User: The target is a PH domain-containing protein from Intramacronucleata.

Target sequence: MIMKEGWIFKRSRYLQQWKKRYAVLTKDHLLTFREKGTYINPTEAIKMDVCSTVKSSDDEINKEFSFKLDIAGTTFFFYAESYEEKEGWIGALGRSMIKPSIMIDEAFDNEYM

Starting nanobody, numbered sequentially along the chain: QVQLQESGGGLVQAGGSLRLSCAASGRTSSILSMAWFRQTPGKEREFVAAIIWIGEIPLYADSVKGRLTISRGNAKNTVSLQMNVLKPDDTAVYYCAAGVRRGDEPTIYWGQGTQVTVSS

Structure prediction before any mutation:
Amino acid sequence: MIMKEGWIFKRSRYLQQWKKRYAVLTKDHLLTFREKGTYINPTEAIKMDVCSTVKSSDDEINKEFSFKLDIAGTTFFFYAESYEEKEGWIGALGRSMIKPSIMIDEAFDNEYM
Amino acid sequence: QVQLQESGGGLVQAGGSLRLSCAASGRTSSILSMAWFRQTPGKEREFVAAIIWIGEIPLYADSVKGRLTISRGNAKNTVSLQMNVLKPDDTAVYYCAAGVRRGDEPTIYWGQGTQVTVSS
């Protein structure tokens, strides 16, 4: 199930060049592609359960509408075409990093159950 | 080189089922994904379903959600497309595709296609 998809720009890790990518967020992976609509040649596949943070990076890298994903030892940078799209991606990515089975009654303390 | 062989096509009544299979051979270690596309005469090839090897992530076109299921087969480098509740609109040549990353340029290998005909 696709949770969000659309064009974004992704910074290459070695040369730090911005590349246009078609991003597809599923329940547990962020995939990027060079083309829209084929879904068969990902350029990146990022498992969301190993990501630690998603947040704005405009000031950090001096790039408007940018955001980052932190994974142990690696950071991915992206930018969107607008503030609204950037916020949409941060929200969608943040939601995908939350595992659905974390709420049990004993975990909320005895006063809730 | 990657070679793809489809099987399982045929004639089926509306509401019926078919299972397509595709086996990849050759230099298969670089396959990133496998997919099904379909085409009717006079129209462009249409994406149906894909499965991304890493994580075995299925992706579907909106027109087929809930009726078609892509999965990896038991044999290595094999995918299946389970097609249920078939409609006449599903009539097409179904092509298997394999996505391969070779250097900086993505490459798609195509099978020869298998005909699916759904009669009313």

Expert: All the structures and binding effects discussed here are computed, and none are measured.

User: Would L32I leave the nanobody binding the target any differently from the starting design?

Expert: Yes, it is predicted to bind more strongly. In CDR1, the binder's L32 rests against target P42. Isoleucine keeps that contact and also reaches target N41. It branches closer to the backbone than leucine, which may suit the shape of this target loop. L32I is carried forward.

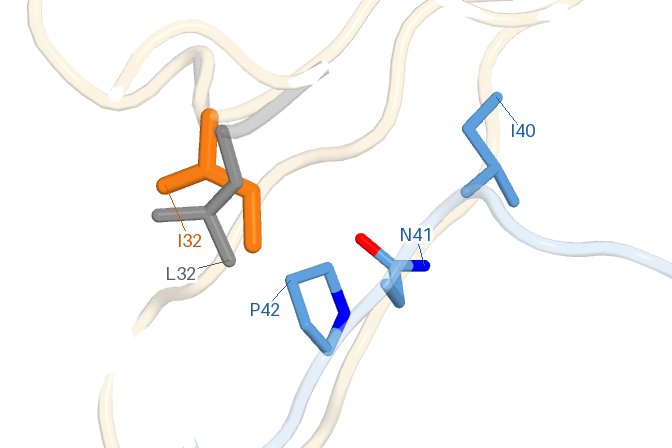
L32I is shown beside target I40, N41 and P42, with the old side chain in gray, the new one in orange and the target's residues in blue. In every panel, a dashed line is a polar contact in that particular model; the text goes by what most predictions agree on, which may be fewer bonds.

User: Does L59P/P106T compromise recognition of the target?

Expert: Yes, predicted recognition suffers badly. The binder's L59 in CDR2 normally lies against target Y39, and its P106 in CDR3 against target R34 and N41. The variant cannot be placed reliably on the target. Proline might distort CDR2, or threonine might offer too little nonpolar surface, but the two effects cannot be separated. Both substitutions are dropped.

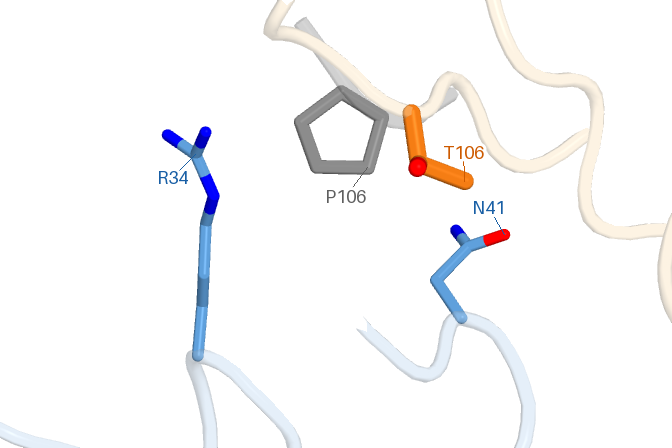
P106T is shown near target R34 and N41, with the variant laid onto the earlier design's pose.

User: Does S33W make this binder stickier to the target?

Expert: No, it is predicted to be far less sticky. The binder's S33 in CDR1 sits against target I40 and hydrogen-bonds to its backbone. With tryptophan, no dependable binding arrangement emerges. The large ring probably cannot fit where the small hydroxyl does, so serine stays.

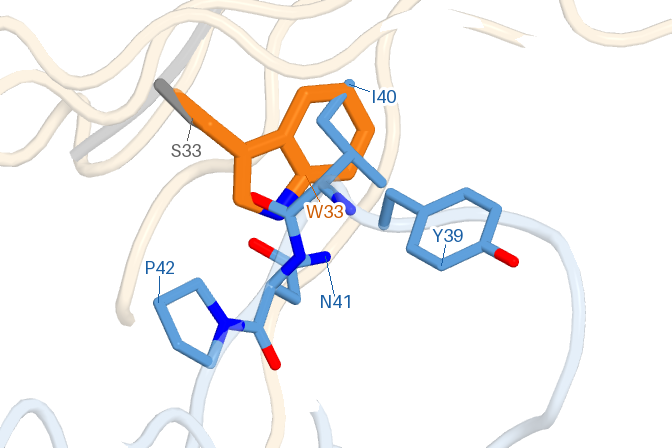
S33W is shown near target Y39, I40, N41 and P42, with the variant laid onto the earlier design's pose.

User: Does V100T weaken or strengthen the association with the target?

Expert: It does neither in the prediction. Binder position 100, in CDR3, has a backbone hydrogen bond with target N41 before and after the substitution. Such a bond need not depend on the side chain, which may be why a polar residue of similar size changes little. Valine is retained.

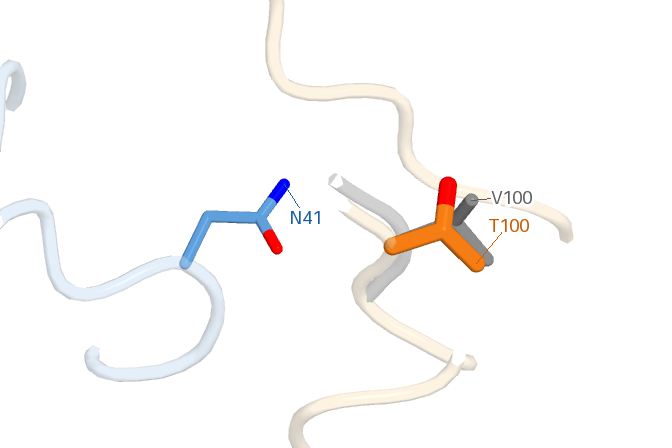
V100T is shown beside target N41.

User: Compare I32V/S33D with the best design so far: which binds more tightly?

Expert: The best design so far is predicted to bind more tightly. The binder's shorter V32 still touches target N41 but loses P42. Its D33 stays against target I40, with a hydrogen bond to the backbone of N41 replacing the one to I40. Elsewhere, binder F37 gains contact with target I40, while binder D104 loses its backbone hydrogen bond with target R34. Either the shorter side chain or the new charge could be responsible, and neither is kept.

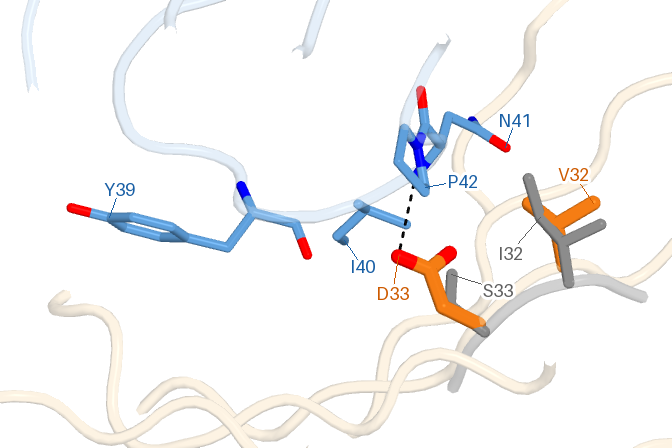
I32V and S33D are shown with target Y39, I40, N41 and P42.

User: Would G99L change how the nanobody binds?

Expert: Yes, it is expected to bind much more weakly. The binder's G99 in CDR3 only grazes target I40 and N41, yet with leucine there the complex has no reliable arrangement. Glycine may leave room for the target loop, or permit a backbone shape that CDR3 needs. It remains in place.

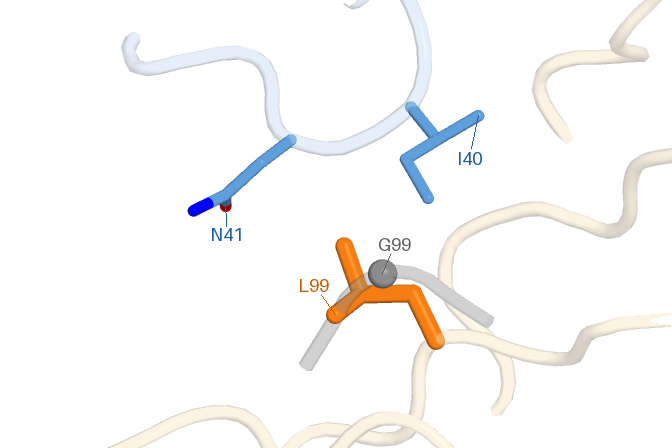
G99L is shown near target I40 and N41.

User: Does V100F compromise recognition?

Expert: No, predicted recognition is essentially unaffected. Phenylalanine keeps the binder's backbone hydrogen bond with target N41, just as threonine does. Similar results with a small polar group and a large ring suggest that this side chain contributes little. The design keeps V100.

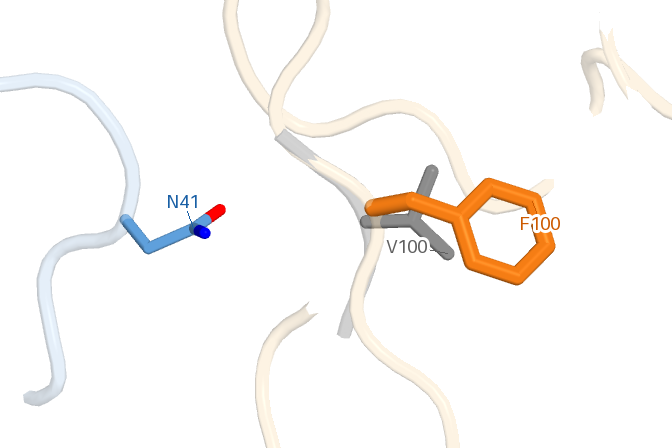
V100F is shown beside target N41.

User: Does P106L make the binder stickier?

Expert: Yes, it is modelled as stickier. Leucine lies against target R34 and N41, as proline does, but the surrounding contacts shift. Binder R101 gains a hydrogen bond to the backbone of target T43. Meanwhile, target N41 loses its contact with binder I32 and its backbone hydrogen bonds with binder V100 and T107.

Removing the proline ring may let CDR3 settle differently, with leucine covering the nonpolar stretch of the arginine side chain, although the contacts alone do not explain the net gain. P106L joins L32I.

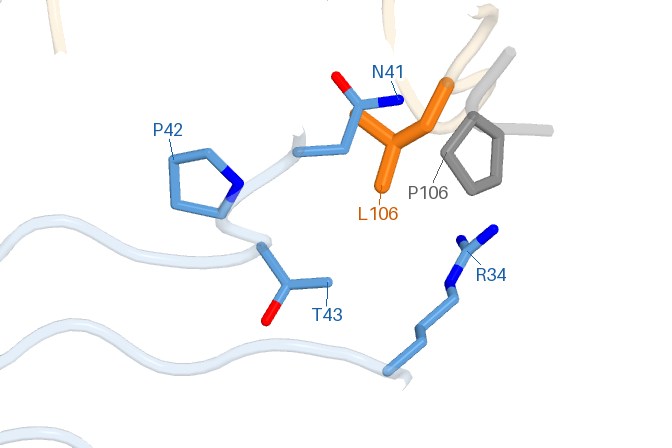
P106L is shown with target R34, N41, P42 and T43.

User: Does S33E weaken or strengthen the association?

Expert: It greatly weakens the predicted association. Serine's close fit and hydrogen bond at target I40 give way to a complex that cannot be modelled with confidence. Glutamate is longer and charged, and probably suits this snug spot poorly. Together with the tryptophan and aspartate variants, this points to a need for a small, neutral residue, so S33 stays.

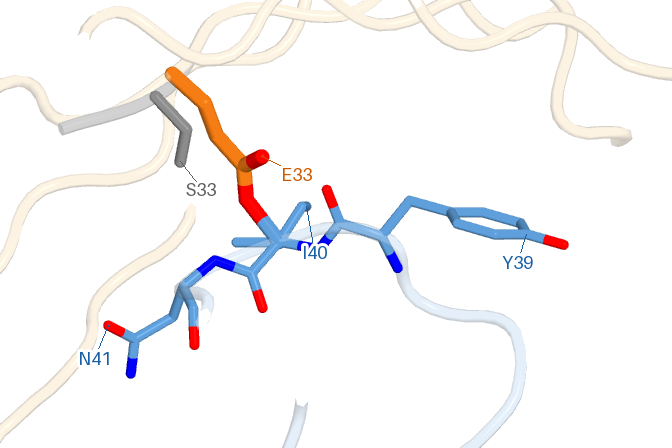
S33E is shown near target Y39, I40 and N41.

User: Between I57L and the best design so far, which binds more tightly?

Expert: The best design so far does, by a wide predicted margin. The binder's I57 in CDR2 rests on H29 and L31, both in target strands. Leucine keeps those contacts and adds target T26, so the contacts do not account for the loss. Isoleucine's branching may support the local shape of CDR2 better, and it is retained.

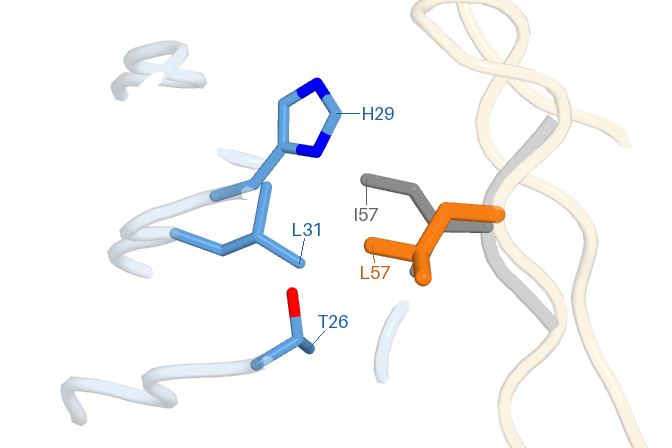
I57L is shown with target T26, H29 and L31.

User: Would A35V/L106I make any difference to binding?

Expert: Yes, predicted binding is much weaker. Binder position 35, in CDR1, still touches target I40, while I106 keeps target N41 but loses R34. Binder R101 moves its hydrogen bond from the backbone of target T43 to that of P42 and comes close to target R34, another positive charge. Binder I52 gains target F33, but binder F47 loses target T38 and binder A50 loses target Y39.

Crowding by valine or isoleucine's different shape could each shift the interface this way, and charge repulsion may add to the cost. Neither substitution is kept.

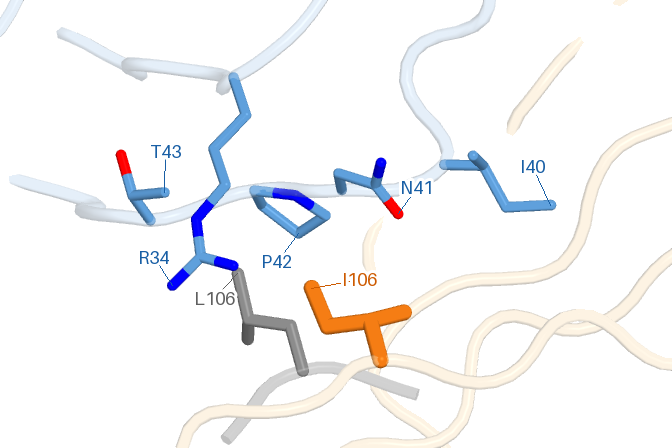
L106I is shown with target R34, I40, N41, P42 and T43.

User: Does T107D compromise recognition of the target?

Expert: No, recognition is predicted to improve. In the best design so far, the binder's T107 in CDR3 only brushes target N41. With aspartate, the backbone hydrogen bond to N41 returns, and binder F47 in the framework gains contact with target G37. No salt bridge appears, so the benefit may come from how the loop sits. T107D is carried forward.

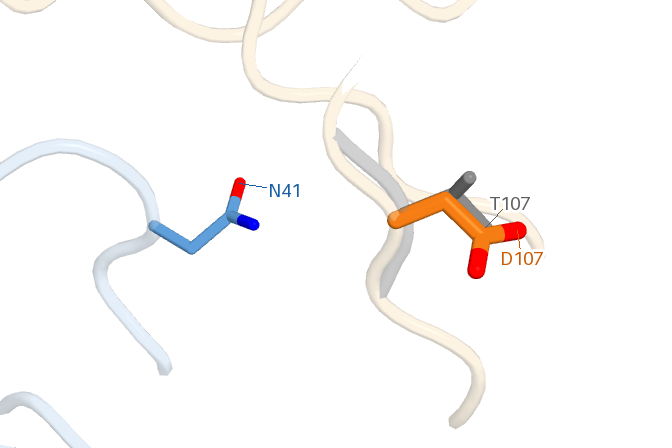
T107D is shown beside target N41, with the old binder laid onto the new pose.

User: Does S29W/R101H make the binder stickier?

Expert: No, it is expected to be far less sticky. Binder position 29, in CDR1, makes no lasting target contact as either serine or tryptophan. In CDR3, R101 hydrogen-bonds to the backbone of target T43, whereas the shorter histidine has no stable contact. That lost bond is a plausible cause, but tryptophan could also disturb CDR1 indirectly. Both are discarded.

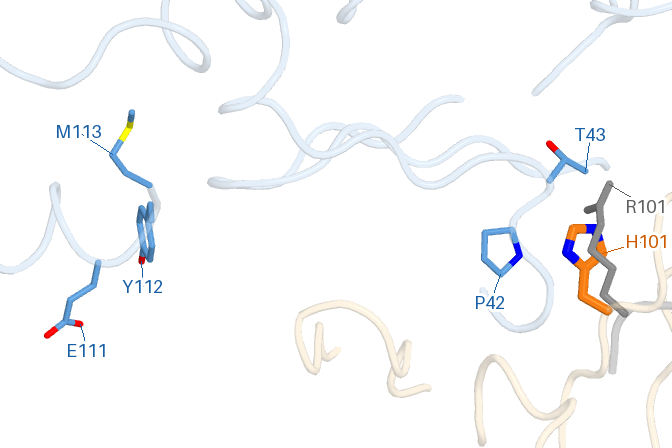
R101H is shown with target P42, T43, E111, Y112 and M113.

User: Does I54V/P58A weaken or strengthen the association?

Expert: It strengthens the predicted association. Both positions are in the binder's CDR2. I54 only skims target H29 and A45, while the smaller valine settles against A45. Position 58 has no persistent target contact as proline or alanine. Valine may fit more closely, or losing proline may relax the loop, so neither can take the credit alone. Both are carried forward.

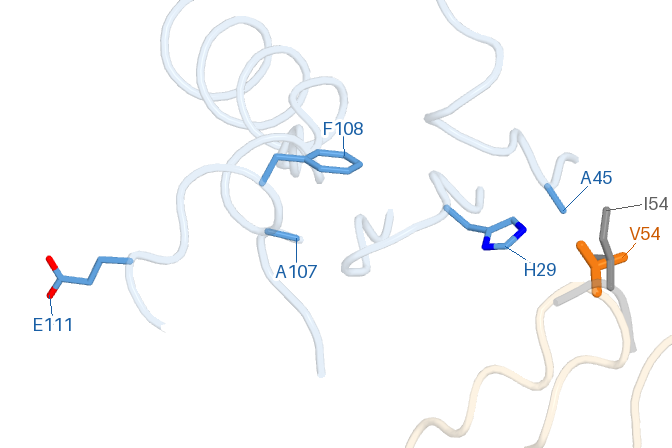
I54V is shown with target H29, A45, A107, F108 and E111.

User: Compare D107T/I108L with the best design so far: which binds more tightly?

Expert: The prediction favors the best design so far. In the binder's CDR3, T107 keeps the backbone hydrogen bond with target N41, and L108 touches target I40 as isoleucine does. These unchanged contacts do not explain the decline, though they show that the bond does not require aspartate. Undoing the earlier T107D gain could contribute, as could leucine's shape. D107 and I108 stay.

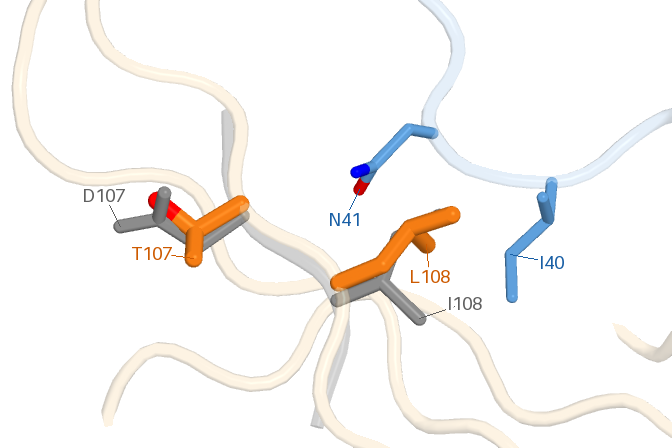
D107T and I108L are shown with target I40 and N41.

User: Would D104Q leave the nanobody binding any differently?

Expert: No, predicted binding is essentially the same. The binder's D104 in CDR3 has a backbone hydrogen bond with target R34, while glutamine makes only glancing contact with target Y14 and R34. Neither that bond nor the negative charge appears essential here. With no clear gain, D104 is retained.

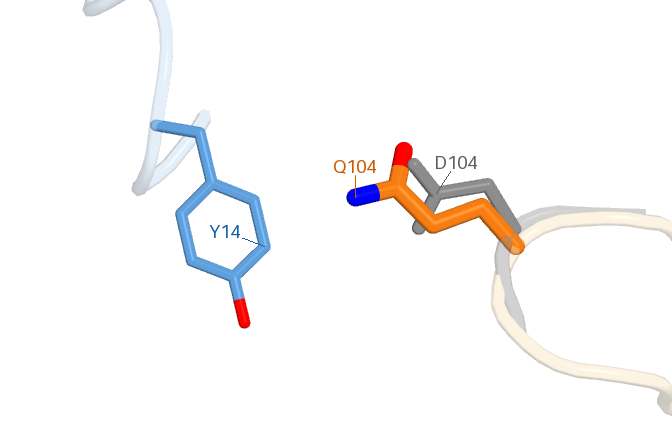
D104Q is shown near target Y14.

User: Which design comes out best overall?

Expert: It is the one carrying L32I/I54V/P58A/P106L/T107D. It is predicted to bind far better than the starting nanobody, and its interface is modelled with confidence.

Final sequence: QVQLQESGGGLVQAGGSLRLSCAASGRTSSIISMAWFRQTPGKEREFVAAIIWVGEIALYADSVKGRLTISRGNAKNTVSLQMNVLKPDDTAVYYCAAGVRRGDELDIYWGQGTQVTVSS

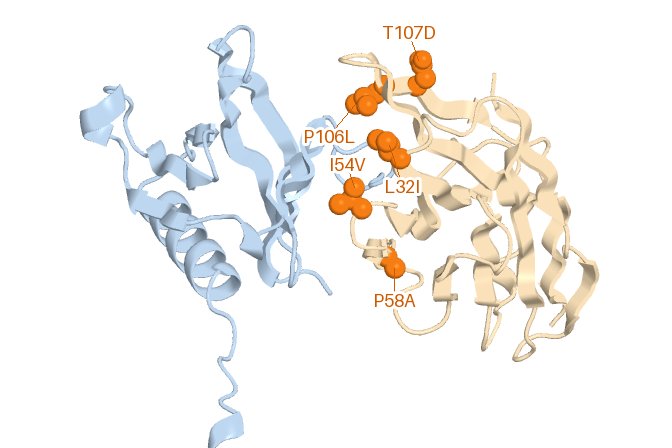
The whole final complex is shown with the target in pale blue, the binder in pale orange and the side chains that differ from the start as orange spheres.

User: What does this target want from a binder?

Expert: The predictions favor a close fit around the target loop from G37 to P42. Target I40 is met by binder S33, A35 and I108, and target P42 by binder I32 and I52. Binder F37, F47, A50 and L59 cover the stretch from target G37 to Y39 with nonpolar side chains, though most of these are untested individually.

In CDR1, the favored residues are isoleucine at 32 and a small, neutral hydrogen-bonding residue at 33. CDR2 does best with I57 against target H29 and L31, and with V54 against target A45, paired with A58. CDR3 does best with glycine at 99, leucine at 106 against target R34 and N41, and aspartate at 107 beside N41. Binder R101, which bonds to the target backbone at P42 and T43, also looks worth keeping. Positions 100 and 104 tolerate the substitutions tried.

The predictions argue against bulk or negative charge at binder position 33, a large side chain at 99, and leucine at 57. They also discourage treating leucine and isoleucine as interchangeable, since the favored shape differs from site to site.